Scientist: The target is a putative bacterial tRNA (cytidine(34)-2'-O)-methyltransferase.

Target sequence: MPKVVLVHPLIPPNTGNVARTCAATQTELHLVAPLGFEISDRTVKRAGLDYWIYVNLHVHSCLDSFRLYHQQQGGRWIGFSTKGSKNYSHFQFQDNDWLLFGSETEGLPPDVIAECPATVHIPIAEPGVRSLNLSVSAAIGLFEARRQLGYLN

Starting minibinder: MSEREESAELLEELDALVNRAEELHREKGEKPSGSVNRARNFVNAKKVNPGMIMVEVKRRFIELMKEEIEELEQ

The two are predicted to dock like this:
């Protein structure tokens, strides 16, 4: 099953919403620090305290710690970026894929993008809208991968 | 007691309970349950990120681990 990775997320409600989606789908959620916030009872309350016990949560102290962890696990990094080379709906996802999403303001770091063997974008029809909300993008990407891999049946 | 101090004490209790649940599963020749694995990952995540203070989530995990240990000791 694909895993969801948030690299340097900044906005607690977005991370909480992604956590709820990952809990509901039994998806591993990986957070790569630095985070722009402390995860506390107050911040998790918006996503519901009940959901967090169902989240298979991994927190990595930095990108290098995440790289070492990934090295032991294997799988491809699939970077979600508005500048991604392929339409996400045309990309063939695999069970061992890691779906990488960047911060709300900066997206994925350039060195992380360079390490991804593939990058994808979610098409946005309105040119005046530069990006989708982080939690929306994560849900769209995860559910397309799940649809392709048969987890929605 | 401060929220941070309570959080630290609850983490120590939870870590001990997770250790015990993992040991009981190992003694039965089985892998830990999904609940035990999530609790282990939560303990590890808190150790990596001290800013995770989540007192109520810790209490809920502690309840779950105590229930699982009780069932395993049956």
């Amino acid at each position: 099953m694909p895993k969801v990775v948030l690299v340097h997320p900044l906005i607690p409600p977005n991370t909480g919403n992604v956590a709820r989606t990952c809990a509901a789908t039994q998806t591993e959620l990986h957070l790569v620090a630095p985070l722009g916030f402390e995860i506390s009872d107050r911040t998790v309350k918006r996503a519901g305290l009940d959901y967090w016990i169902y989240v298979n949560l991994h927190v990595h102290s930095c990108l290098d710690s995440f790289r070492l962890y990934h090295q032991q696990q294997g799988g491809r990094w699939i970077g979600f970026s508005t500048k991604g080379s392929k339409n996400y709906s045309h990309f063939q996802f695999q069970d061992n894929d890691w779906l990488l999403f960047g911060s709300e303001t900066e997206g994925l770091p350039p060195d992380v993008i360079a390490e991804c063997p593939a990058t994808v974008h979610i098409p946005i029809a309105e040119p005046g809208v530069r990006s989708l909300n982080l939690s929306v993008s994560a849900a769209i990407g995860l559910f397309e991968a799940r649809r392709q891999l048969g987890y929605l049946n | 007691m401060s929220e941070r101090e309570e959080s630290a004490e609850l983490l120590e209790e939870l870590d001990a309970l997770v250790n015990r649940a993992e040991e009981l599963h190992r003694e039965k020749g089985e892998k830990p349950s999904g609940s035990v694995n999530r609790a282990r990952n939560f303990v590890n995540a808190k150790k990596v990120n001290p800013g995770m203070i989540m007192v109520e989530v810790k209490r809920r995990f502690i309840e779950l681990m105590k229930e699982e240990i009780e069932e395993l000791e049956q």

All the structures and outcomes we discuss are computed predictions, and none is measured. What does R60Y, in the binder's third helix, do?

Colleague: It brings a large predicted loss. Binder R60 rests against target I53, and with tyrosine the model cannot place the binder reliably. A rigid ring may fit poorly where arginine's long, flexible chain lies. We keep the starting design as the current lead.

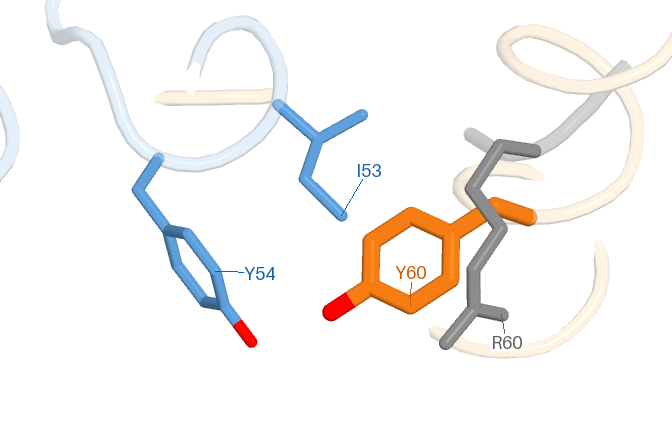
R60Y near target I53 and Y54, with the old side chain gray, the new one orange and target residues blue. Here and below, any dashes link polar atoms that lie close in one sampled model; the description keeps to bonds found in a majority of the models.

Scientist: What about R4Y+E56R, in the first and third helices?

Colleague: The prediction is essentially unchanged, and the current lead stays. Binder R4 forms a salt bridge with target E38. Binder E56 touches target L49 and D41, making a backbone hydrogen bond to D41 despite their like charges. Neither replacement keeps a steady contact. Relief of that repulsion might offset the losses, but the pair doesn't separate the effects.

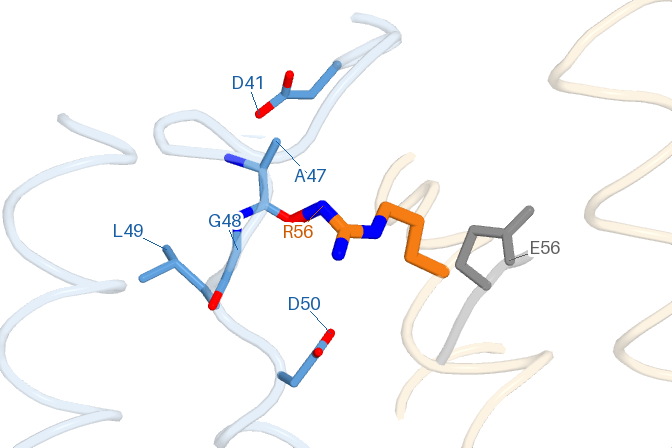
E56R with target D41, L49 and D50 among the residues drawn.

Scientist: How does A45Q, in the second helix, fare?

Colleague: It is predicted to destabilize the complex severely, so we drop it. Binder A45 sits against V59 on a target strand, while the glutamine candidate has no dependable binding position. There is probably too little room between helix and strand for the longer, polar side chain.

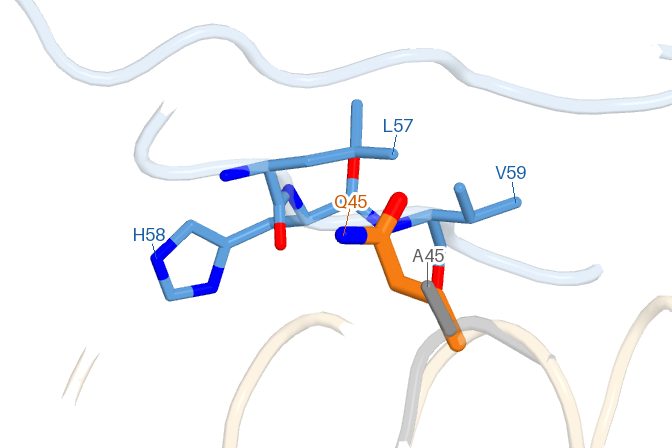
A45Q laid onto the earlier design's pose, beside target L57, H58 and V59.

Scientist: And N49D, in the loop after that helix?

Colleague: Predicted binding stays about level, so it isn't adopted. Binder N49 lies against target V59, whereas aspartate only grazes target L35, I39 and V59. Elsewhere, binder N41 gains contact with target H58. Swapping the amide for a similarly sized acid seems to make little net difference.

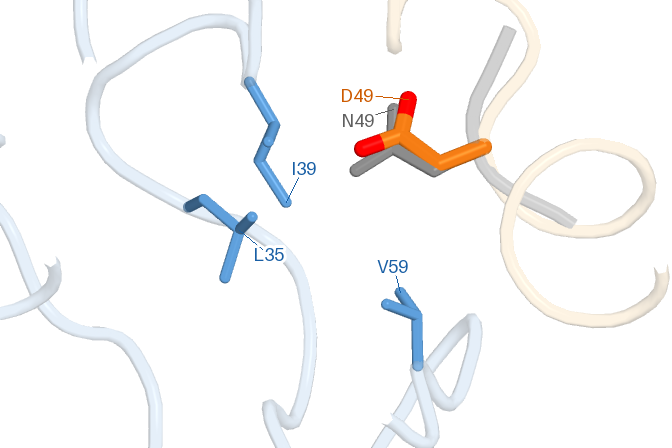
N49D with target L35, I39 and V59.

Scientist: What happens with N41H, in the second helix?

Colleague: That candidate is predicted to bind worse and is set aside. Binder N41 hydrogen-bonds to target N56. Histidine keeps that bond and also bonds to and presses against target H58. Binder M52 gains contact with target L57, but binder M54 loses target V44. The ring may shift the fit unfavorably, though these contacts don't clearly explain the loss.

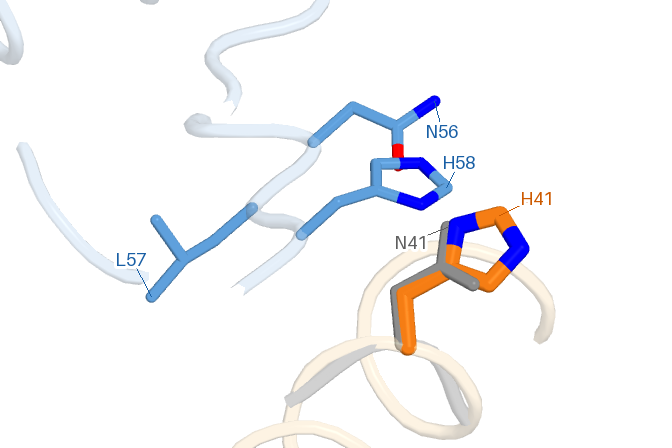
N41H beside target N56, L57 and H58.

Scientist: What does G34P do in the same helix?

Colleague: It makes no appreciable predicted difference, and we leave it out. Neither glycine nor proline has a steady contact with the target here. Proline restricts the backbone and often disrupts helices, but this position apparently tolerates it.

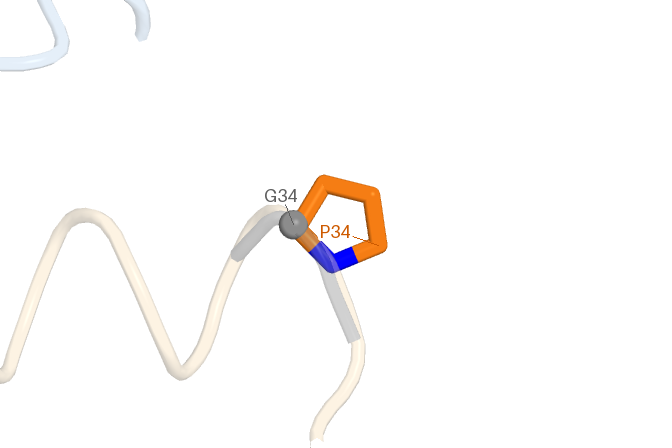
G34P, with no target residue close enough to be drawn.

Scientist: How about K58L, in the third helix?

Colleague: It gives a predicted gain and becomes the current lead. Neither lysine nor leucine touches the target steadily, but binder F42 now settles against target L57. Leucine may improve packing within the binder and help position that ring, an indirect effect that I can only infer.

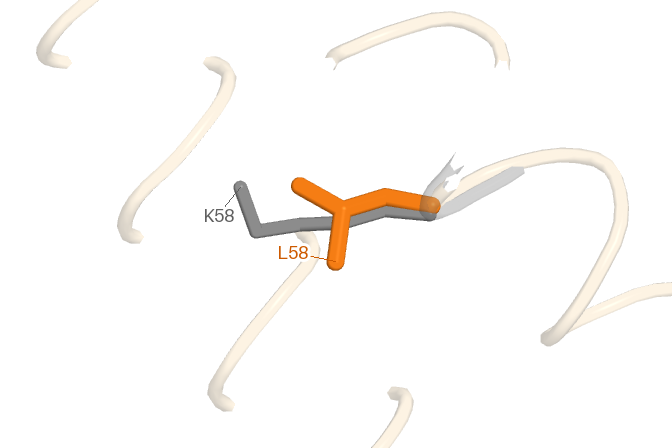
K58L, with no target residue near enough to appear.

Scientist: What does N49E do in the binder's loop?

Colleague: It is predicted to stabilize the complex, so it joins K58L in the current lead. Binder N49 by now only brushes target L35 and V59, and glutamate adds a faint contact with target A33. Since aspartate was neutral, reach may matter more than charge. However, that comparison predates K58L, and such light contacts explain little.

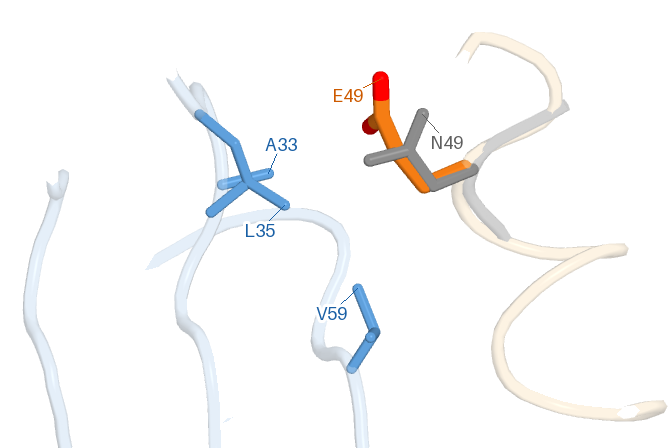
N49E with target A33, L35 and V59.

Scientist: And R60L, in the third helix?

Colleague: The predicted loss is large, and arginine stays. Binder R60 contacts target I53, but leucine leaves the model unsure where the binder sits. Although leucine normally suits an isoleucine neighbor, both it and tyrosine fare badly here. Arginine's reach or positive charge may be what counts.

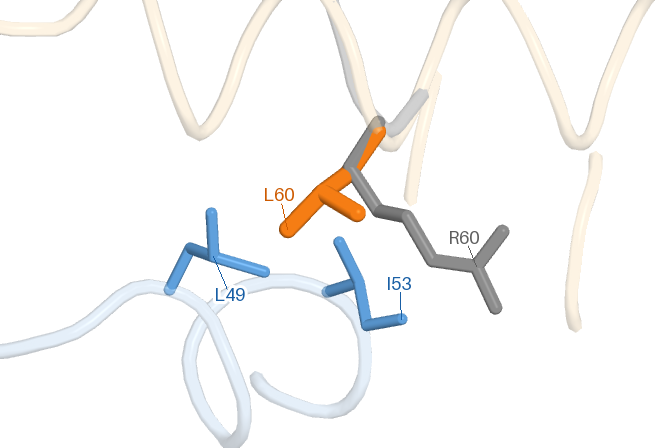
R60L laid onto the earlier design's pose, near target L49 and I53.

Scientist: What comes of R38N, in the second helix?

Colleague: It is predicted to bind far worse, so the current lead stands. Binder R38 hydrogen-bonds to the backbone of target I53 and lies along target Y54, V55 and N56. With asparagine, no convincing arrangement emerges. It can donate hydrogen bonds too, but is probably too short to span this stretch.

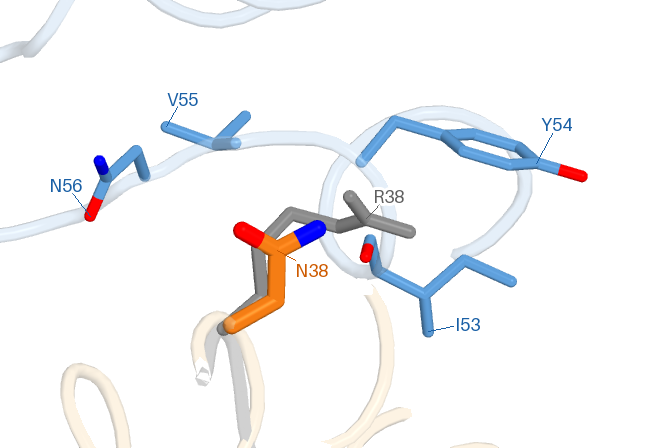
R38N laid onto the earlier design's pose, alongside target I53, Y54, V55 and N56.

Scientist: How does F61W, in the third helix, turn out?

Colleague: It is predicted to destabilize the complex strongly and is discarded. Binder F61 nestles against target I53, and tryptophan leaves the binder's placement uncertain. Both are aromatic, so the larger double ring may simply crowd the site.

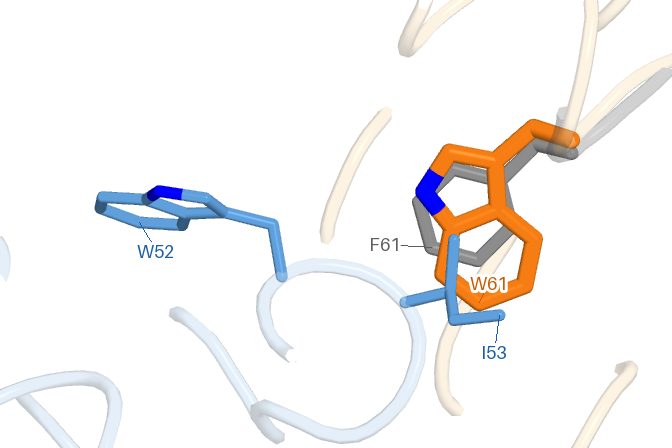
F61W laid onto the earlier design's pose, near target W52 and I53.

Scientist: What about G51S, in the binder's loop?

Colleague: Predicted binding hardly moves, and we keep glycine. Binder G51 has no steady target contact, and serine just skims target E38 and I39. Its small hydroxyl side chain seems to fit without adding anything useful.

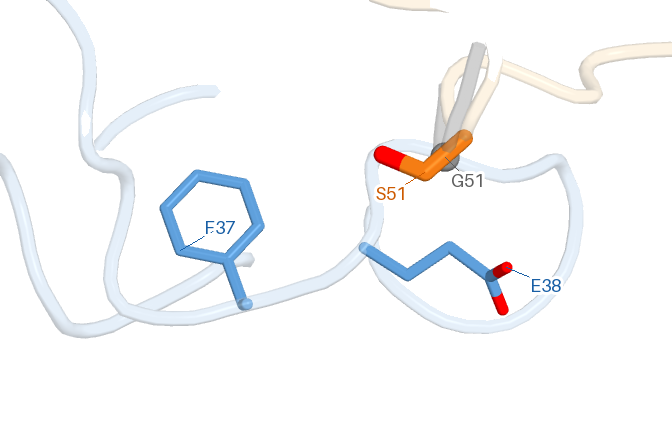
G51S near target F37 and E38.

Scientist: And R38H+V57A, in the second and third helices?

Colleague: Together they cause a large predicted loss, so neither is kept. Binder R38 bonds to the target I53 backbone and covers target Y54 through N56, while binder V57 touches target L49 and W52. The candidate has no reliable docking position. Histidine lacks arginine's reach and alanine offers less hydrophobic surface. R38N makes position 38 a suspect, but the pair can't assign the blame.

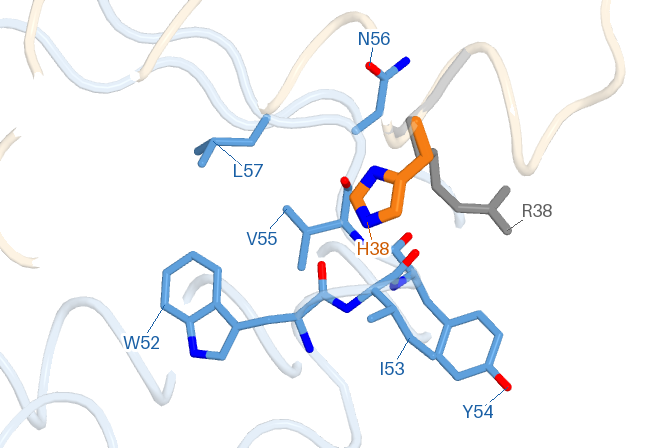
R38H laid onto the earlier design's pose, beside target W52 through L57.

Scientist: What does F61M do in the third helix?

Colleague: Binding is predicted to be much worse, and phenylalanine stays. Binder F61 leans on target I53, while methionine yields no trustworthy placement. With both a bulkier ring and a flexible hydrophobic chain faring badly, phenylalanine's particular size and flat shape seem to matter.

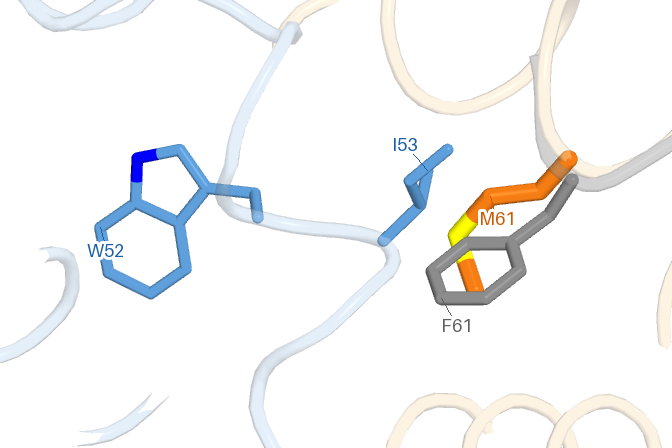
F61M laid onto the earlier design's pose, near target W52 and I53.

Scientist: How does K46L+V55I, in the second and third helices, fare?

Colleague: The pair earns a predicted gain, and both mutations enter the current lead. Binder position 46 has no steady target contact with either residue. Binder V55 has by now lost its original backbone hydrogen bond to target D41, and I55 shows that bond again. The added hydrophobic bulk may steady the binder's backbone, but neither mutation can be credited alone.

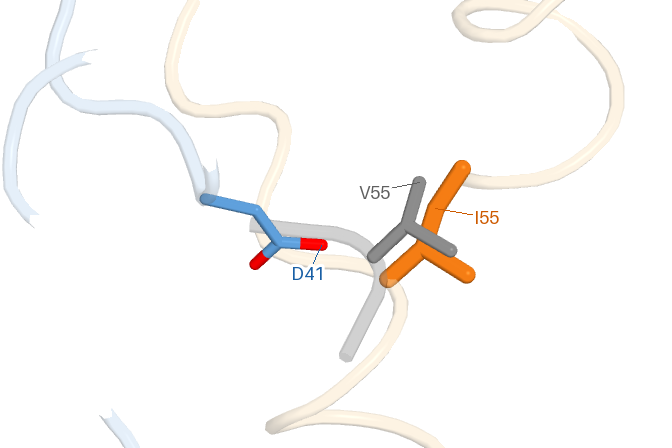
V55I beside target D41.

Scientist: What about E70K, in the third helix?

Colleague: The predicted outcome is about the same, so it isn't carried forward. Neither residue contacts the target steadily. Elsewhere, binder R60 gains a salt bridge with target D50, but that brings no clear overall benefit.

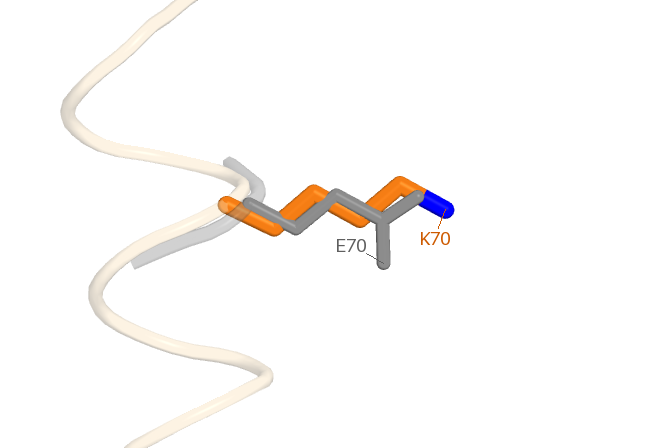
E70K, with no target residue within drawing distance.

Scientist: Which design is best overall?

Colleague: The one carrying K46L+N49E+V55I+K58L, which is predicted to bind far better than the start, with a confidently modelled interface.

Final sequence: MSEREESAELLEELDALVNRAEELHREKGEKPSGSVNRARNFVNALKVEPGMIMIEVLRRFIELMKEEIEELEQ

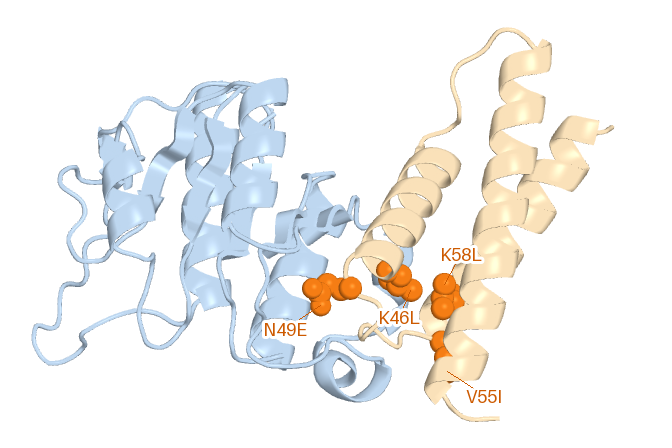
The whole final complex, with the target pale blue, the binder pale orange and the side chains that differ from the start as orange spheres.

Scientist: So what does this target want from a binder?

Colleague: The predictions favor surrounding target I53. Binder R38 bonds to its backbone, while binder R60, F61 and L64 pack against it. That suggests long arginines at 38 and 60 and phenylalanine at 61.

Along the target strand from L57 to H60, they favor a small alanine at binder position 45, with binder F42, V48 and E49 contacting the strand too. Asparagine at binder position 41 supplies the hydrogen bond to target N56.

Binder residues 53, 55 and 56 make backbone hydrogen bonds to target I39 or D41, while hydrophobic binder M52, M54 and V57 cover target I39 and W52. These contacts, like the final salt bridge from binder E3 to target R42, aren't tested in isolation.

The predictions also favor leucine at binder position 58 and the L46 and I55 pair, which probably support the interface indirectly. They argue against shortening binder R38, enlarging A45, putting histidine at 41, or replacing R60 or F61 merely because another hydrophobic side chain looks suitable.